# A nanobody against the helical face of a TfoX domain

The target is a TfoX C-terminal domain-containing protein from Shewanella: MNVDKLPGLGPKSTLWLNKIDIVTKDDLEKVGPVLTMIRLEREGFNPGLNMLYALVGAVEGIHWQEVARSRKAELVLALDSARELDKLS

The starting binder is a nanobody (VHH): QVQLQESGGGLVQPGGSLRLSCAASGFTSNVVLMSWVRQAPGEGREWVSYIVTSLGEPYYADSVKGRFTIARDNVKNTLYLLMDSLKSDDTAVYYCARISPRRSSGGFRKRDIVWGQGTQVTVSS

The predicted pose of the binder on its target:
């Protein structure tokens, strides 16, 4: 299933994902939502937290608004931590 | 209060395998991320693999993907790195790290990082 068919991912999200070679749901699952965010940032995009929620929701089959409501604090800290690890490399 | 101790390093030939362990002692809570980071001689640190606890899925650096496996045992409070198909480029000191929210601060955006002391992995023919 192409990412353009996944709930919560619109035309802009699809364009960004395709630029980093994420075309299908399987591609997204192999990379994972957090590393996808890091790769988008490295590509020069400025994805917001709604993008992270949408990526998690697309992988897990959950509405992105529910992801934001229930998991925001953990995902924000996880993304910030992953950014710090990425700076090591 | 928490301390991390890596073990399982050693000398191995190319193509060989090792399992690293990172045992935690002391009080730990609200761990957000657990990771392995390595540092080769004369180089900076390089992240190898991490687990985001709320997502459960592991993440790998491109240089190790398909060869290394990160795993955790919550009962033993231990993080593992299973290393297969080792190459000379994998020679490094391997550290584990845990990241949690900083306690009793006024802000949520600070974090505590705890590092282990490291275990040497040497891949040499």

The site is almost entirely helical. Target residues R71 to L88 present a hydrophobic stripe, including L75, L77, A78 and L85, bordered by acidic E74, D80 and E84. All three CDRs and part of the framework meet this stretch, and CDR2 also reaches a patch around target V34. Numbering is sequential along each chain and follows no antibody scheme.

All structures and outcomes here come from computational predictions of the interface; none is measured. Each variant is built on, and compared with, the current lead, initially the starting design.

## CDR1 beside target L85

The first substitution, S35R, replaces a serine that only grazes target L85. The variant is predicted to bind more weakly. It has no reliable pose, but a long, charged arginine is probably hard to accommodate beside that leucine.

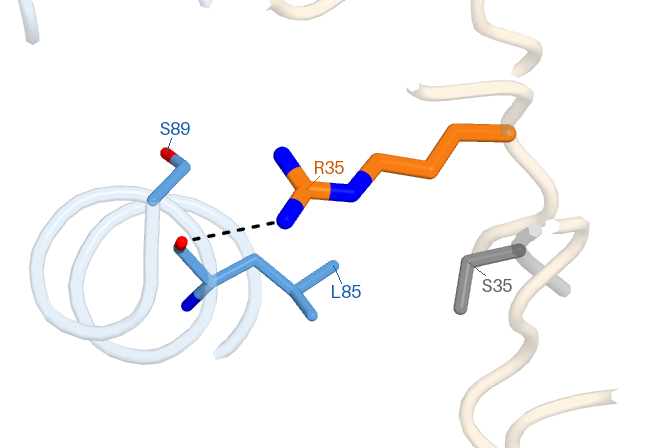
S35R near target L85 and S89, with the old side chain gray, the new one orange and target residues blue. Throughout, dashed lines are the polar contacts of just the one model drawn; the discussion ignores those that don't recur across predictions.

## CDR2 between target V34 and L75

Binder L55 rests against target V56 and L75, and L55F makes it aromatic. Predicted binding is about the same, so leucine stays. The ring keeps both contacts and adds target V34, perhaps offset by losses elsewhere: binder Y50 leaves target A82, and binder S54 loses its backbone hydrogen bond to target R71.

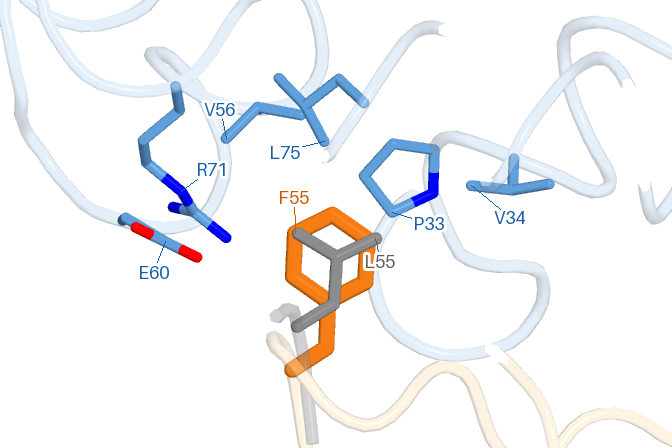
L55F among target V34, V56, R71 and L75.

L55Q instead offers target V56 and L75 a polar amide. This time the prediction is weaker binding. No dependable structure emerges, though glutamine would plausibly pay for shedding water without finding a partner in those hydrocarbon side chains.

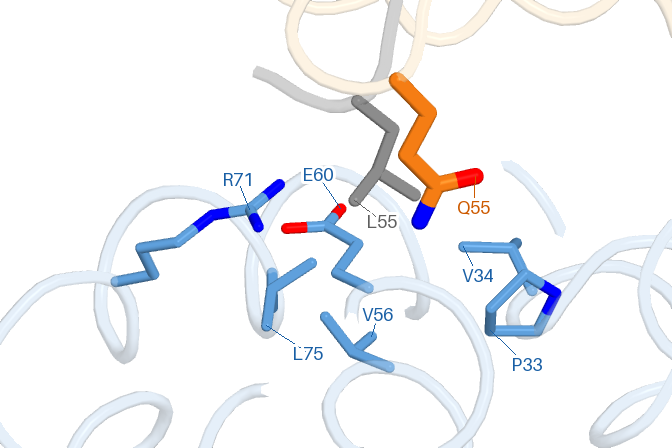
L55Q beside target V34, V56 and L75.

Binder Y59 lies against target G32, V34 and L35 and hydrogen-bonds to the V34 backbone. With Y59R, the nanobody is predicted to bind more weakly. Its placement is uncertain; presumably a flexible cation cannot reproduce the ring's fit on this nonpolar patch.

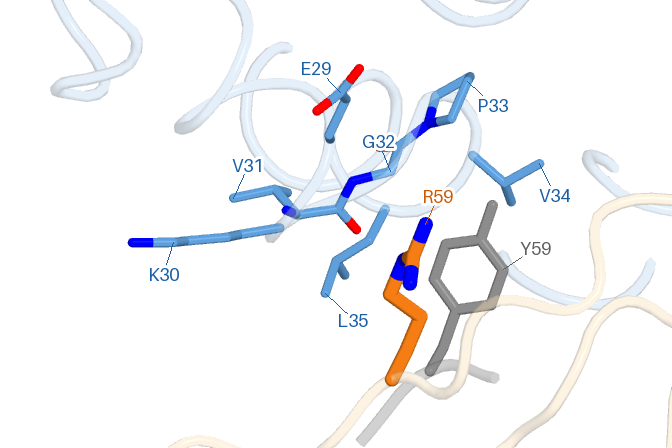
Y59R with the target segment from E29 to L35.

Y59F keeps the ring that covers this patch and removes only the hydroxyl. It too is predicted to bind more weakly. Although the complex cannot be modelled with confidence, so small a change suggests that the hydrogen bond to the target V34 backbone matters.

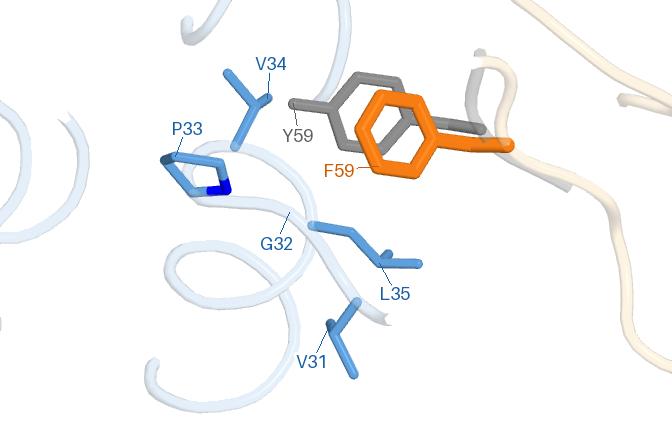
Y59F beside target G32, V34 and L35.

V52D puts a carboxylate where valine touches target A78. Predicted binding weakens, and the pose is unresolved. An alanine methyl offers nothing to compensate a buried charge, which is the likely difficulty.

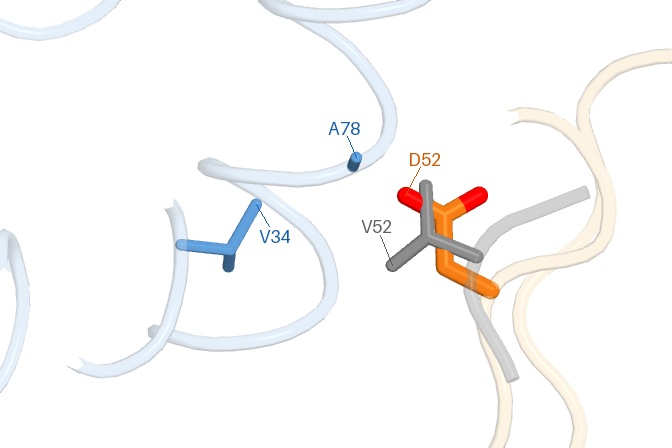
V52D near target V34 and A78.

L55R brings a positive charge to the leucine's seat on target V56 and L75. The variant is predicted to bind more weakly, with no trustworthy geometry to inspect. Taken with phenylalanine and glutamine, arginine suggests that this position needs hydrophobicity more than one exact shape.

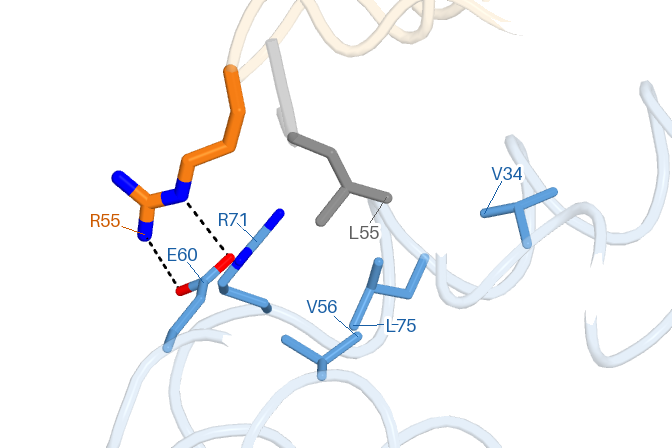
L55R among target V56, E60, R71 and L75.

The next variant combines L33V, Y50V and Y59N. In the current lead, L33 of CDR1 touches target L85, Y50 touches target A82 and L85, and Y59 covers the target V34 patch. Weaker binding is predicted, and the binder finds no clear placement. All three side chains shrink, so lost packing is plausible, but their effects cannot be separated.

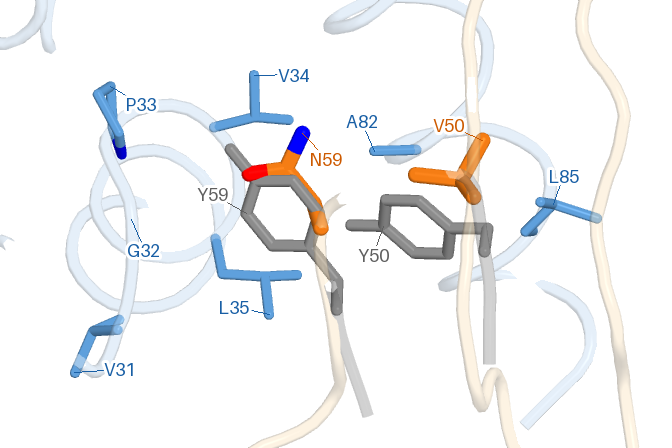
Y59N and Y50V with target V34, L35, A82 and L85.

S54Q lengthens a serine that sits against target E74 and makes a backbone hydrogen bond to target R71. This variant is predicted to bind more weakly. Its contacts cannot be read reliably; the loop may simply lack room for glutamine.

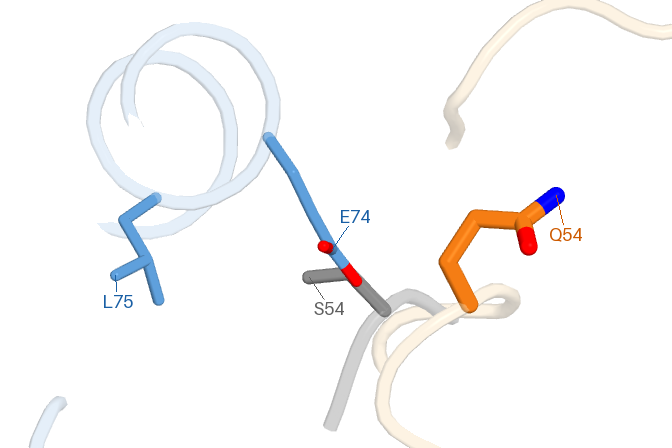
S54Q next to target E74 and L75.

Y59D exchanges the tyrosine on target G32, V34 and L35 for a short acid. Again predicted binding is weaker, without a credible pose. Aspartate probably supplies neither the ring's surface nor the hydroxyl's reach. The starting design remains the current lead.

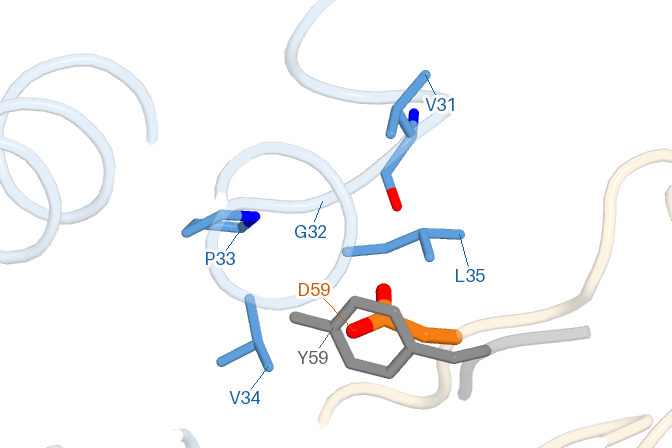
Y59D beside target G32, V34 and L35.

## CDR3 around target D80

Binder R111 leans on target L77 and E84, forming a salt bridge with the latter, and R111L removes its charge. The variant is predicted to bind more tightly and becomes the current lead. Leucine settles against target D80 and S81. Elsewhere, binder S35 and I99 gain packing on target L85 and binder R109 on target V76, while binder Y50 leaves target A82. Closer packing along the helix seems to outweigh the salt bridge, a type of interaction often worth little when exposed to water.

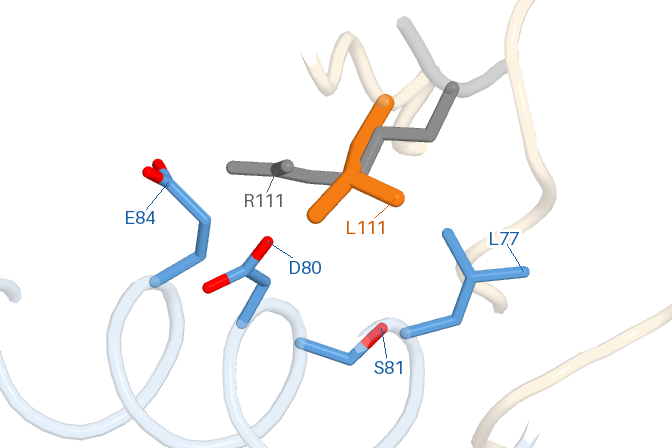
R111L with target L77, D80, S81 and E84.

L33Y, I99Q and R109F come together. Binder L33 and I99 both touch target S81 and L85, while R109 contacts target V76 and forms a salt bridge with target D80, close to the like charge of target R83. The combination is predicted to bind far more weakly. With no convincing pose, crowding at 33, polarity at 99 and loss of a partner for target D80 all remain possible causes.

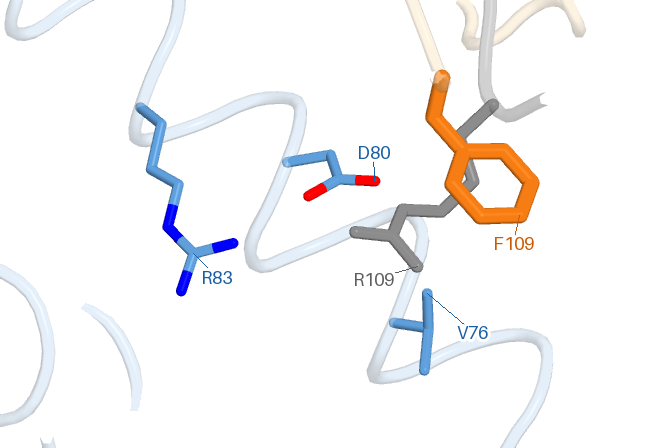
R109F near target V76, D80 and R83, with the variant superposed on the earlier design's pose.

R109Y alone replaces that same arginine beside target V76, D80 and R83. Predicted binding tightens, and the substitution joins R111L in the current lead. Tyrosine lies on target L77 and hydrogen-bonds to D80, and binder L33 picks up target A82. The likely advantage is that target D80 keeps a partner while repulsion from target R83 disappears.

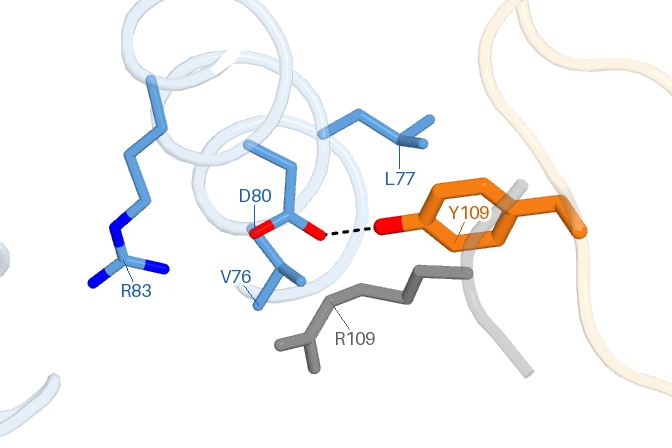
R109Y among target V76, L77, D80 and R83.

## Across the stripe from target L77 to L88

V32S, Y59F and I99Q alter all three CDRs. Beforehand, binder V32 touches target L77 and A78, Y59 holds the target patch of V31, G32, V34 and L35, and I99 meets target S81. The prediction is far weaker binding. Binder S32 only brushes target L77, and F59 retains just target V34, without the hydrogen bond. Binder Q99 bonds to the target S81 backbone and reaches L85, but binder L33 and S35 both lose that leucine, and binder E57 approaches the like charge of target E60. Eroded packing probably contributes, and Y59F was unfavorable alone, but the loss cannot be assigned to one substitution.

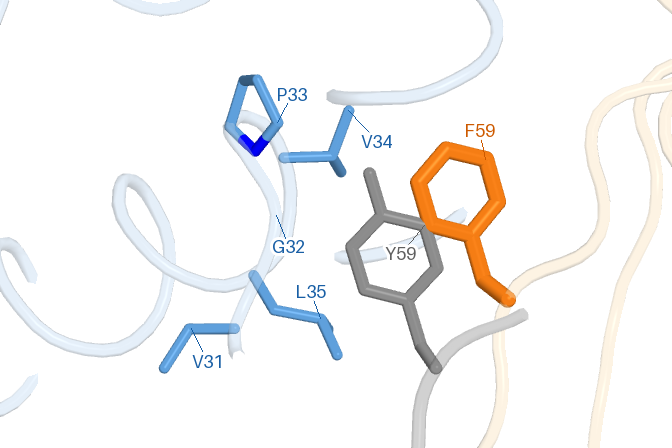
Y59F with the target segment from V31 to L35.

Another variant carries L33Q, S54P and P101Y. In the current lead, L33 spans target S81, A82 and L85, S54 engages target R71 and E74, and P101 rests on target L77. It is predicted to bind far more weakly. Binder Q33 keeps only target S81, while P54 still touches target E74 but loses the bond to R71. The backbone hydrogen bond between binder W47 and target S89 also goes. Binder Y101 gains a hydrogen bond to target D80, apparently too little to repay the combined losses.

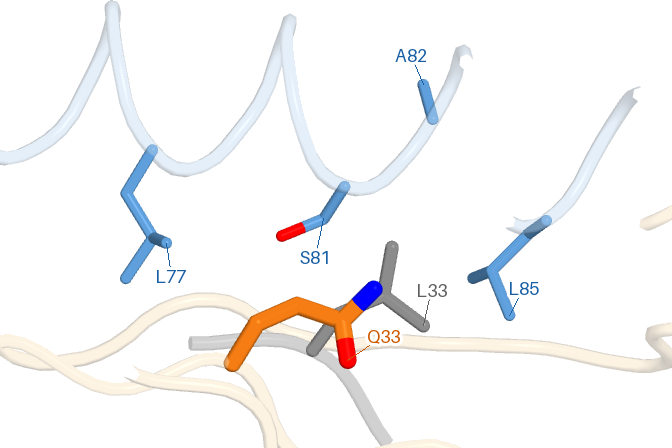
L33Q near target L77, S81, A82 and L85.

S35F, V52I and I99V change residues that touch target L85, A78 and S81, respectively. Predicted binding falls sharply. Binder F35 extends to target L88 and I52 to target V34, but V99 scarcely reaches target S81. Binder L33 also loses target A82 and L85, and binder V37 loses target L88. The added bulk may displace neighbors that already fit, although no substitution is isolated here.

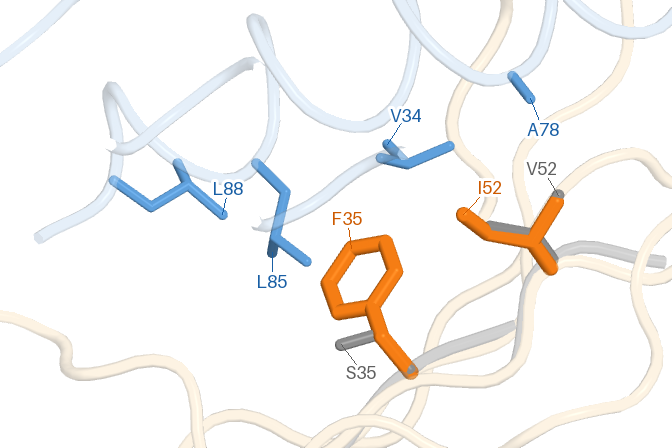
V52I and S35F with target V34, A78, L85 and L88.

P101A, F108G and I113F all lie in CDR3, where P101 touches target L77 and neither F108 nor I113 makes a lasting contact. This variant is predicted to bind more tightly, and all three substitutions are kept. Binder A101 still meets target L77, G108 remains unengaged, F113 now lies against target E84 and L85, and binder V32 gains target S81. The new aromatic packing is an attractive explanation, but altered loop flexibility at 101 and 108 could also contribute.

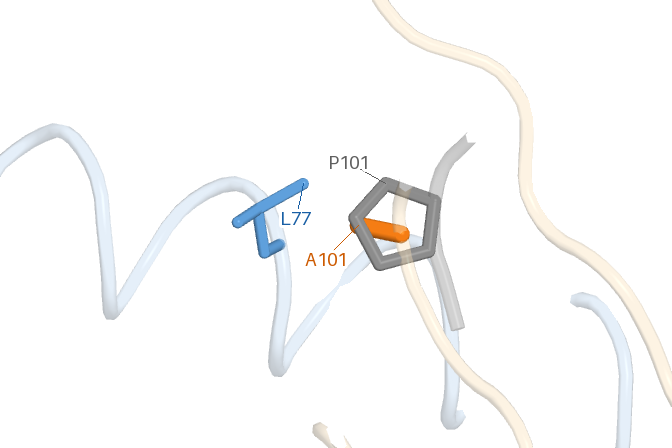
P101A beside target L77.

## What this surface wants

The best design carries P101A, F108G, R109Y, R111L and I113F. Its interface is confidently modelled, and it is predicted to bind far more tightly than the start.

Its sequence is: QVQLQESGGGLVQPGGSLRLSCAASGFTSNVVLMSWVRQAPGEGREWVSYIVTSLGEPYYADSVKGRFTIARDNVKNTLYLLMDSLKSDDTAVYYCARISARRSSGGGYKLDFVWGQGTQVTVSS

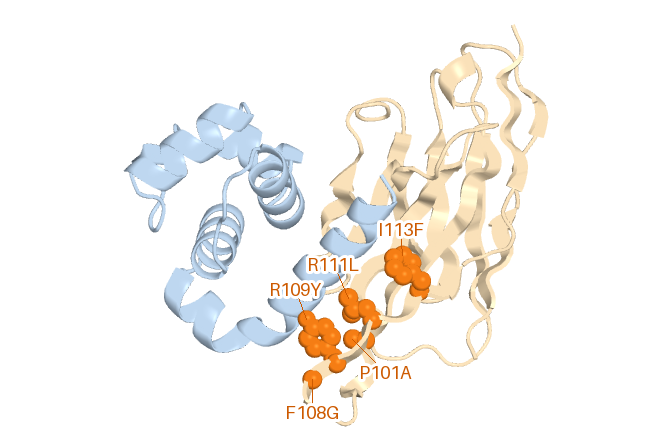
The final complex, with the target pale blue, the binder pale orange and side chains that differ from the start as orange spheres.

The predictions favor preserving CDR2: tyrosine at 59, with its hydroxyl, for the target V34 patch; leucine or phenylalanine at 55 for target V56 and L75; nonpolar valine at 52 against target A78; and small serine at 54. Binder V32, L33 and I99 cover the helix from target L77 to L85 and appear best left aliphatic, though that evidence comes only from combined substitutions. Beside them, binder position 35 seems to need a small residue. Framework contacts, including the salt bridge from binder D62 to target R39, persist but are untested.

The predicted gains come from CDR3. They favor leucine at 111, a tyrosine at 109 that packs on the helix while hydrogen-bonding to target D80, and, less certainly, phenylalanine at 113 against target E84 and L85. They argue against charged or polar groups at the hydrophobic contacts, against bulk that dislodges neighboring residues, and against assuming that this target's acids are best met with arginine.